Substitutions in a nanobody against a bacterial cupin domain-containing protein

The target is a bacterial cupin domain-containing protein: MISRKVVSGEREMLVQVYLKKGAMIPKHAHESEQMTYVLQGRVKFLVAGDEVLVSEGEVLVIPSGVEHQAEVLDDTFEIDFFSPARHDWLGAKLTRDDSNETATT

The starting nanobody, numbered sequentially along its chain: QVQLQESGGGLVQAGGSLRLSCAASGTTSGIENMGWYRQAPGKERELVAGINDDGRTVYADSVKSRFTISRDNAKNTVYLQMNSLKPEDTAVYYCAAEPAWEPFDLYWGQGTQVTVSS

The two are predicted to dock like this:
């Protein structure tokens, strides 16, 4: 129900996320500030308990350390931006060893 | 939401072998990557080995050729076969799981002690 590709610079991360309708993102928080840009579809967020609907063309800012969760209301393509970047996430190391793939994005 | 339980640690003589197991339970449908980390006294936690849902692997240089990670997706279980163990491998070994929805949240097990005597 959830698929992603991660691109990381030195200071920012950009995550391309494909979500099927009905996907649920459990409540969590992280140090990095997040901006979620919904390019297609519709996602309902709870941000510190406040409901926020993010539709096509809209951007939500989630401040550092703020708890959030999401319900995907339609099949969605979004781009999530994070700053600062995290370079120690497990998936980053796994894409570097794939000699059979030509791109990670 | 995800609980990880390690097993298989213990005391072993240098040159010996151990096999670690980690079973994931709870809401496991979003787990993309799994791995093993270790932390020796006075040192920072470091990645030992990782594996994705397609079976791609990564290893720390210090354990290449001696350790093998494997995964049973049907059982939500990851394994670490540790051969030719050295005293330097002495550490607490932690299982980790990384969900697909963002790159920051790792679920952690409680850790299992591995002690390699010379």

All structures and binding outcomes here are computational predictions, not measurements.

The first step gives the binder asparagine in place of Ser29, tyrosine in place of Gly55 and leucine in place of Thr57, and it is predicted to outbind the starting design. None of the old residues has a firm hold on the target. In CDR1, Asn29 now rests against target Ile2 and hydrogen-bonds to the backbone of Met24. In CDR2, Tyr55 and Leu57 pair backbone to backbone with target Ala103 and Glu101, respectively, and the leucine lies along that tail. These additions plausibly outweigh a lost salt bridge between binder Glu98 and target Arg4. This becomes the working design.

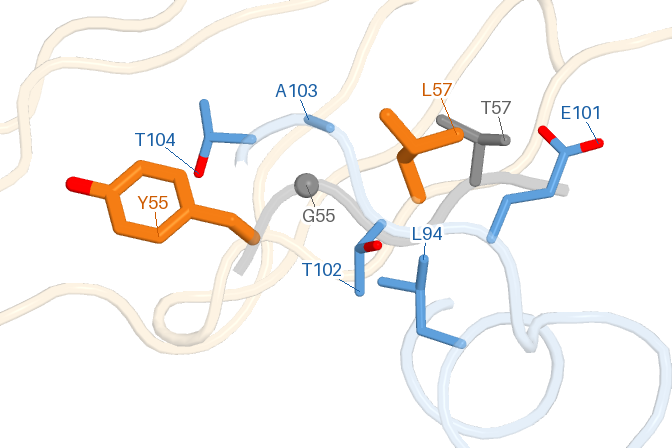
Leucine in place of Thr57 and tyrosine in place of Gly55 near target Glu101 to Thr104, with old side chains gray, new ones orange and target residues blue. The close-ups each come from a single predicted structure, whose polar contacts are dashed; the discussion ignores those that don't recur across predictions.

With arginine in place of Asn29, proline in place of Glu98 and glycine in place of Pro103, the variant is expected to bind far less strongly than the working design. No reliable complex emerges, so I can only reason from the old contacts. In CDR3, Glu98 sits against target Trp89 and Leu90 and hydrogen-bonds to the backbone of Leu90 and Gly91, bonds that a proline side chain cannot make.

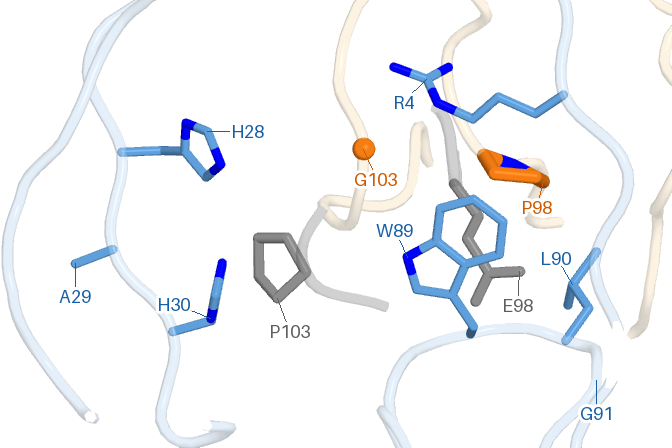
Proline in place of Glu98 and glycine in place of Pro103, with target Arg4, His30, Trp89 and Leu90.

Against the working design, aspartate in place of Glu32, phenylalanine in place of Tyr55 and tyrosine in place of Arg56 are predicted to leave a much poorer binder. It cannot be placed with confidence. Binder Glu32 in CDR1 normally forms a salt bridge with target Arg4, but aspartate keeps the charge, and the other two positions offer only backbone or light contacts. The cause is unclear.

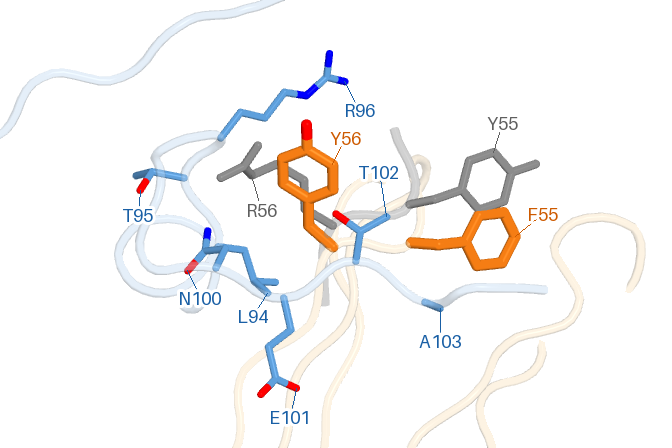
Tyrosine in place of Arg56 and phenylalanine in place of Tyr55, with target Leu94, Arg96, Glu101 and Ala103.

The mutant with methionine in place of Gly50, histidine in place of Asn52 and leucine in place of Glu98 honestly looks like a long way backward in predicted binding. Its position on the target is unresolved. Binder Gly50 and Asn52 only graze target Leu94, though larger residues might crowd it, and leucine cannot reproduce the glutamate's hydrogen bonds to the target backbone.

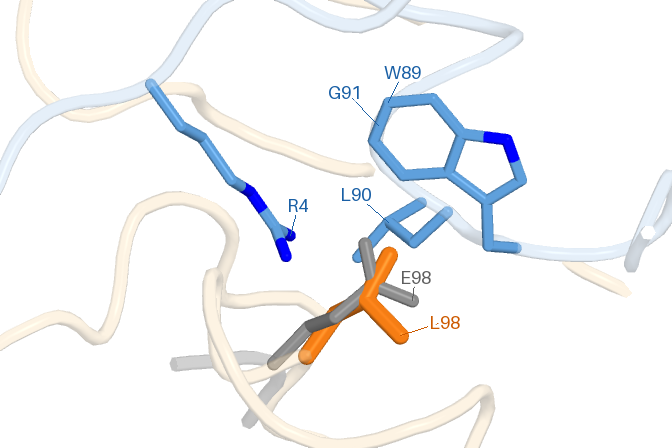
Leucine in place of Glu98, laid onto the earlier design's pose, with target Arg4, Trp89, Leu90 and Gly91.

For asparagine in place of Gly35, phenylalanine in place of Leu57 and glutamate in place of Asp105, the computed change in binding is a large decrease, with no dependable structure. In the working design, these positions respectively brush target Leu90, lie along the target's tail and form a salt bridge with its Arg86. Every replacement is larger, so crowding is possible.

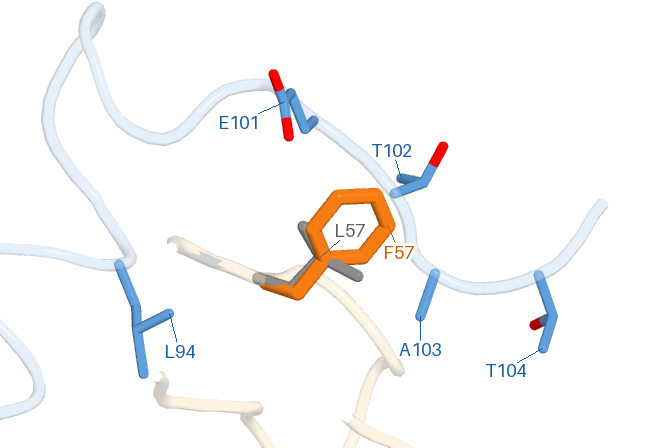
Phenylalanine in place of Leu57, laid onto the earlier design's pose, with target Leu94 and Glu101 to Thr104.

The binder with alanine in place of Gly35, serine in place of Asn52 and leucine in place of Pro103 is predicted to outbind the working design by a wide margin. Where the CDR3 proline leans on target His30, Leu103 reaches target Arg4, Val6, Met13, Phe82 and Trp89, and its backbone hydrogen-bonds to Arg86. Binder Ala35 sets its methyl against target Leu90, while Ser52 remains marginal. Elsewhere, binder Asp54 gains a salt bridge to target Arg96, although binder Leu47 loses its packing and Tyr55 its backbone bond. Filling a largely hydrophobic patch with leucine seems the likeliest explanation, but the substitutions are not separated. All three are carried into the working design.

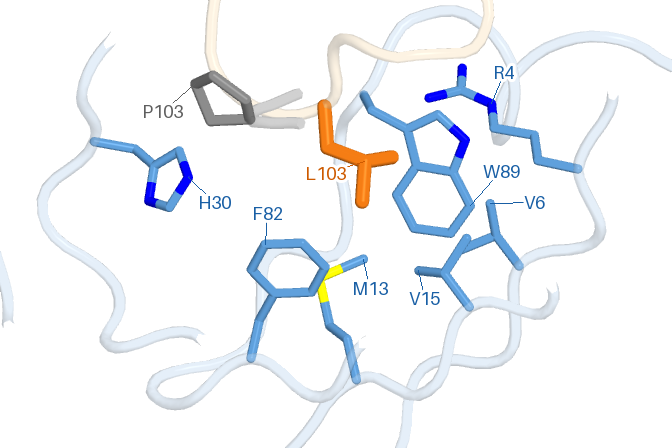
Leucine in place of Pro103, with target Arg4, Val6, Met13, His30, Phe82 and Trp89.

With glycine in place of Ala35, alanine in place of Ile51 and threonine in place of Ser52, the variant is modelled as binding far less strongly than the working design, and has no convincing placement. Glycine removes the methyl that meets target Leu90. Binder Ile51 hardly reaches the target, so any cost of shortening it may come through the support it gives CDR2.

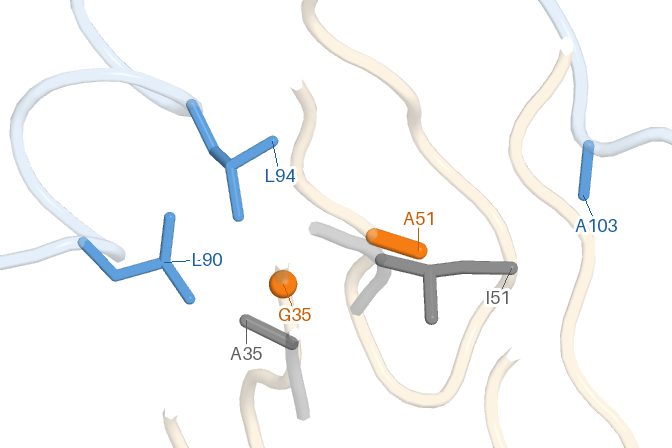
Glycine in place of Ala35 and alanine in place of Ile51, with target Leu90, Leu94 and Ala103.

Against the working design, tryptophan in place of Asn33, aspartate in place of Arg56 and tyrosine in place of Glu102 are predicted to make a far poorer binder. The geometry is uncertain. Binder Asn33 fits against target Leu90 and Leu94, where an indole may be too big. Binder Arg56 runs along target Leu94, Thr95 and Arg96, a span that aspartate is probably too short to cover.

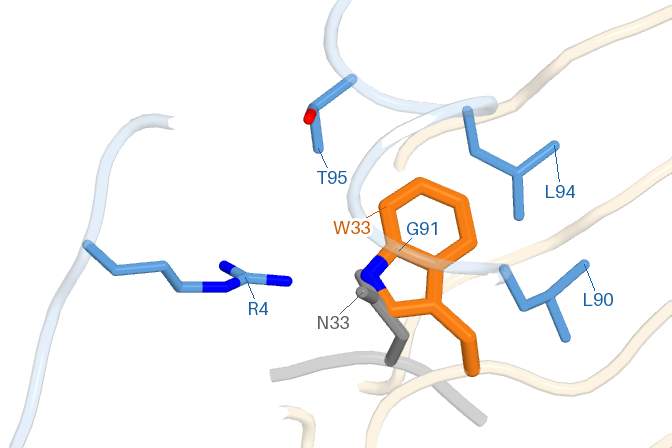
Tryptophan in place of Asn33, with target Arg4, Leu90, Gly91 and Leu94.

The mutant with histidine in place of Leu57, lysine in place of Glu98 and methionine in place of Phe104 looks like a major setback in the prediction, which settles on no trustworthy complex. In the working design, Glu98 again has its salt bridge to target Arg4, so lysine would bring like charges together. Methionine also removes the ring that lies against target Met13, His30, Ser32, Phe82 and Arg86.

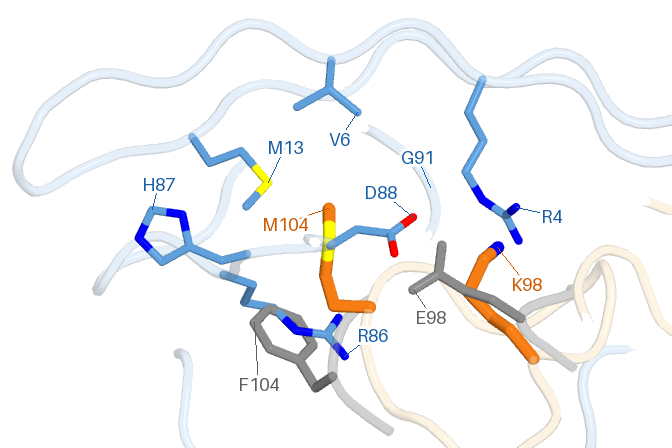
Methionine in place of Phe104 and lysine in place of Glu98, with target Arg4, Met13, Arg86 and Gly91.

For methionine in place of Ser52, threonine in place of Leu57 and tyrosine in place of Asp105, predicted binding falls sharply, and the binder's placement is unreliable. Binder Leu57 now bonds to target Thr95 through its backbone, and the other two positions only skim the target. Added bulk may matter, but these contacts do not explain the result.

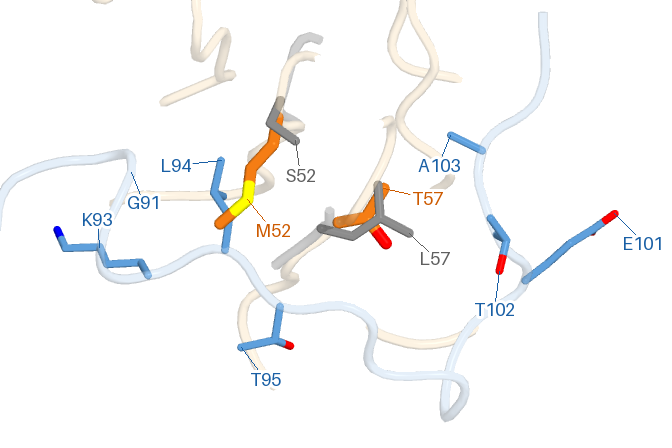
Threonine in place of Leu57 and methionine in place of Ser52, laid onto the earlier design's pose, with target Leu94, Thr95 and Glu101.

The binder with isoleucine in place of Glu32, threonine in place of Leu57 and asparagine in place of Glu102 is predicted to underperform the working design badly. Here there is a structure to read. Binder Ile32 still touches target Arg4 but cannot form the salt bridge. Thr57 loses the backbone bond to target Thr95, and Asn102 trades a backbone bond to target Arg4 for contact with His28. Losing these polar anchors probably outweighs the contacts gained elsewhere.

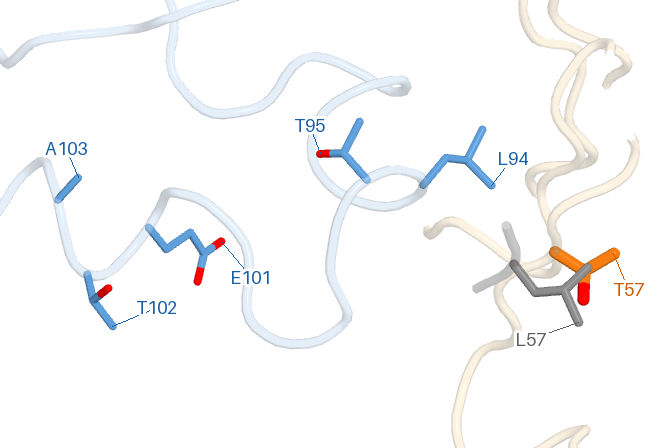
Threonine in place of Leu57, with target Leu94, Thr95 and Glu101 to Ala103.

With lysine in place of Glu32, serine in place of Ala100 and proline in place of Leu103, the variant is expected to bind much less strongly than the working design. Binder Lys32 scarcely meets target Arg4, as suits two positive charges. Ser100 keeps the backbone bond to that arginine but loses the packing against it and target Ile2. Of the leucine's target partners, proline retains only Trp89. The whole region around target Arg4 seems to loosen.

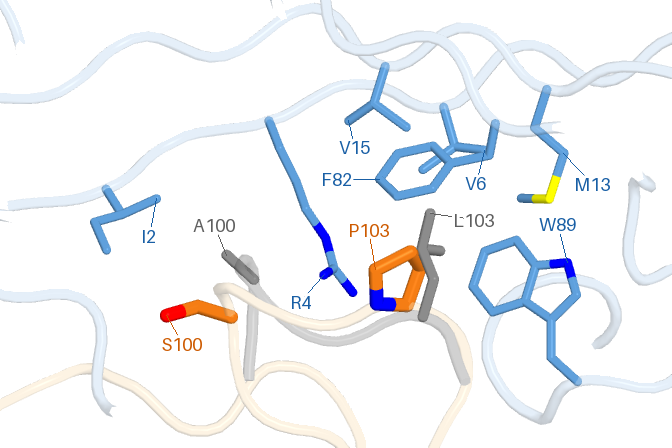
Proline in place of Leu103 and serine in place of Ala100, with target Ile2, Arg4, Met13, Phe82 and Trp89.

Against the working design, valine in place of Glu32, threonine in place of Leu57 and isoleucine in place of Ala100 are predicted to leave a much weaker binder, with no clear binding mode. Valine cannot pair with the charge of target Arg4. Binder Ala100 lies close against target Ile2 and Arg4, where a branched side chain may not fit.

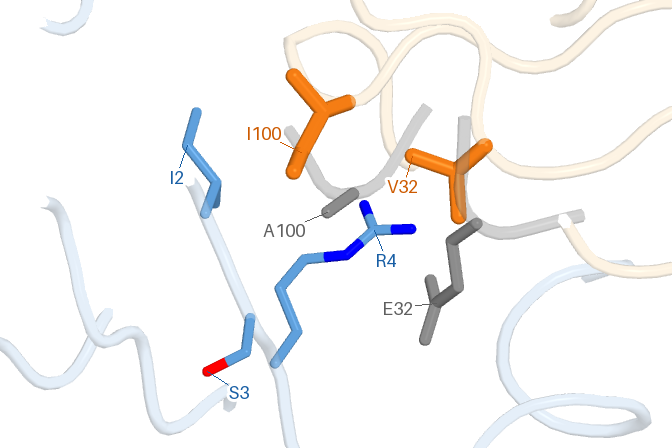
Isoleucine in place of Ala100 and valine in place of Glu32, with target Ile2, Ser3 and Arg4.

The mutant with glutamate in place of Gly50, proline in place of Arg56 and alanine in place of Leu103 frankly looks far worse in predicted binding. Without a credible complex I can only infer why. Alanine is probably too short for the patch around target Met13 and Phe82, proline may distort CDR2, and glutamate would put a charge near target Leu94.

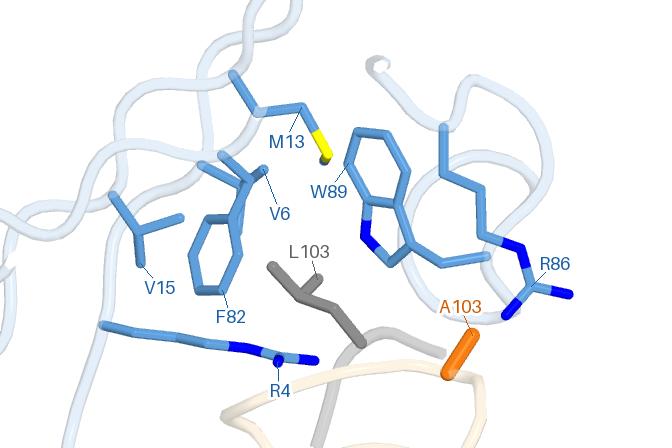
Alanine in place of Leu103, laid onto the earlier design's pose, with target Val6, Met13, Phe82 and Trp89.

For aspartate in place of Ser52, glycine in place of Asp54 and proline in place of Leu103, the computed change in binding is a steep decrease, and the pose is undetermined. Glycine removes the carboxylate that pairs with target Arg96, while proline presumably gives up most of the leucine's hydrophobic contact again.

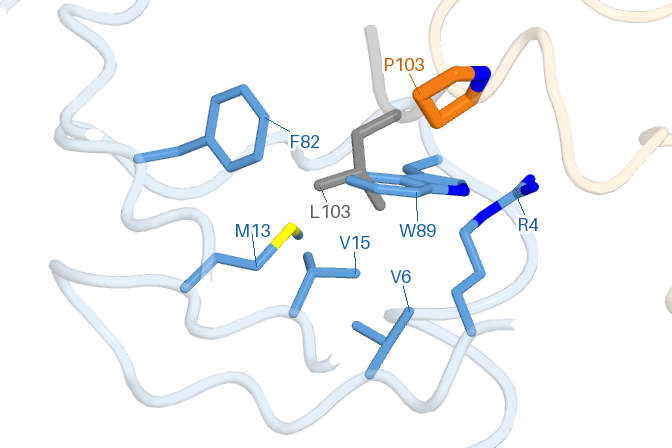
Proline in place of Leu103, with target Arg4, Val6, Met13, Phe82 and Trp89.

The binder with alanine in place of Ser52, phenylalanine in place of Tyr55 and lysine in place of Glu102 is predicted to fall far short of the working design. The two CDR2 positions stay peripheral. Binder Lys102 loses the backbone bond to target Arg4 and merely brushes His28. Next door, the unchanged Leu103 lets go of target Arg4, Val6 and Arg86, which suggests that this part of CDR3 has shifted.

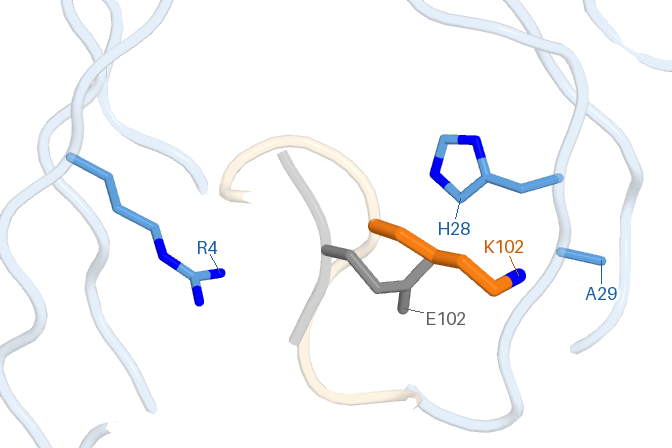
Lysine in place of Glu102, with target Arg4, His28 and Ala29.

With aspartate in place of Glu32, threonine in place of Leu103 and glutamate in place of Asp105, the variant is modelled as binding far less strongly than the working design. Binder Asp32 keeps the salt bridge to target Arg4, Thr103 hydrogen-bonds to the same arginine, and Glu105 gains a salt bridge to target Arg86. However, threonine leaves target Val6, Met13, Phe82 and Trp89 untouched, and binder Phe104 comes away from target His30 and Ser32. The added polar contacts apparently cannot replace that packing.

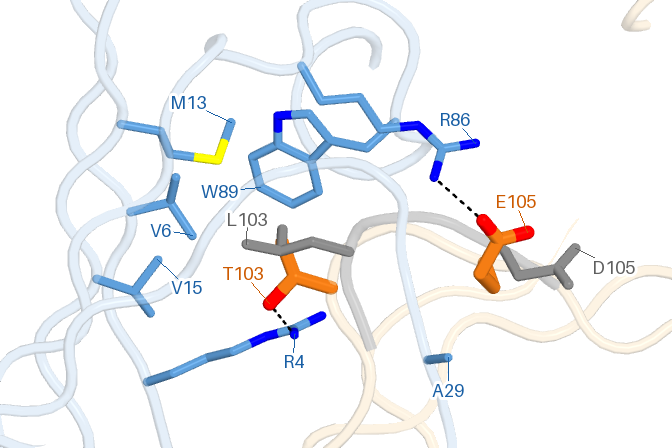
Threonine in place of Leu103 and glutamate in place of Asp105, with target Arg4, Val6, Met13, Arg86 and Trp89.

Against the working design, tyrosine in place of Asn33, alanine in place of Ser52 and threonine in place of Phe104 are predicted to give a far poorer binder, which finds no well-defined position. Tyrosine may crowd target Leu90 and Leu94, and threonine is unlikely to cover the surface that the phenyl ring spans between target Met13, His30 and Phe82.

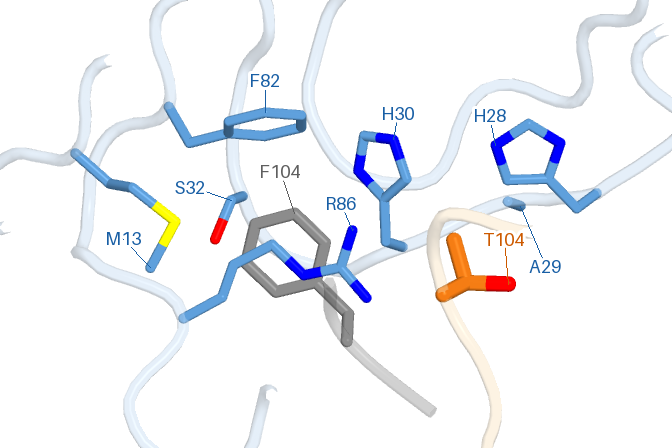
Threonine in place of Phe104, with target Met13, His30, Ser32, Phe82 and Arg86.

The best design overall comes from the sixth step and is predicted to bind far better than the start. It carries Asn29, Ala35, Ser52, Tyr55, Leu57 and Leu103.

Its sequence is: QVQLQESGGGLVQAGGSLRLSCAASGTTNGIENMAWYRQAPGKERELVAGISDDYRLVYADSVKSRFTISRDNAKNTVYLQMNSLKPEDTAVYYCAAEPAWELFDLYWGQGTQVTVSS

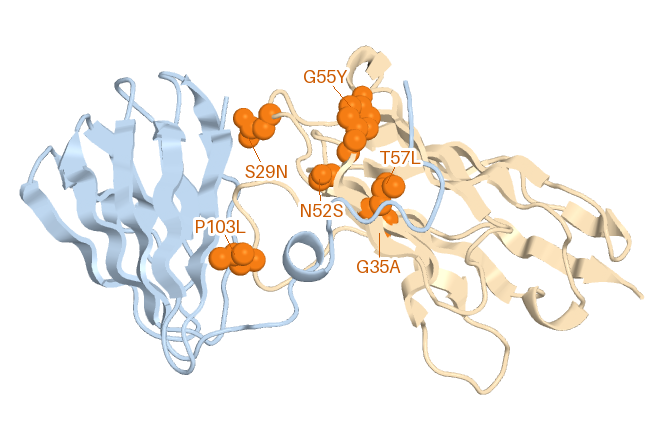
The whole final complex, with the target pale blue, the binder pale orange and side chains that differ from the start as orange spheres.

Because the substitutions always come in groups, the preferences at individual positions are inferences. The predictions favor a hydrophobic CDR3 tip, with leucine at binder position 103 against target Val6, Met13, Phe82 and Trp89, and phenylalanine at 104 beside it. Binder Trp101 covers target Ile25 and Pro26, though it is never varied. Around target Arg4, they favor glutamates at binder positions 32 and 98 for salt bridges, with a small Ala100 and Glu102 presenting their backbones for hydrogen bonds.

Facing target Leu90 and Leu94, the predictions favor compact binder residues such as Asn33, Ala35, Gly50 and Ser52. At the edges, they favor binder Asn29 against target Ile2 and Met24, an acidic Asp54 for target Arg96, and binder Arg56 and Leu57 along the target's tail. They argue against positive charge near target Arg4, bulky residues facing its two leucines, and short or polar side chains at binder positions 103 and 104, even where a new hydrogen bond comes in exchange.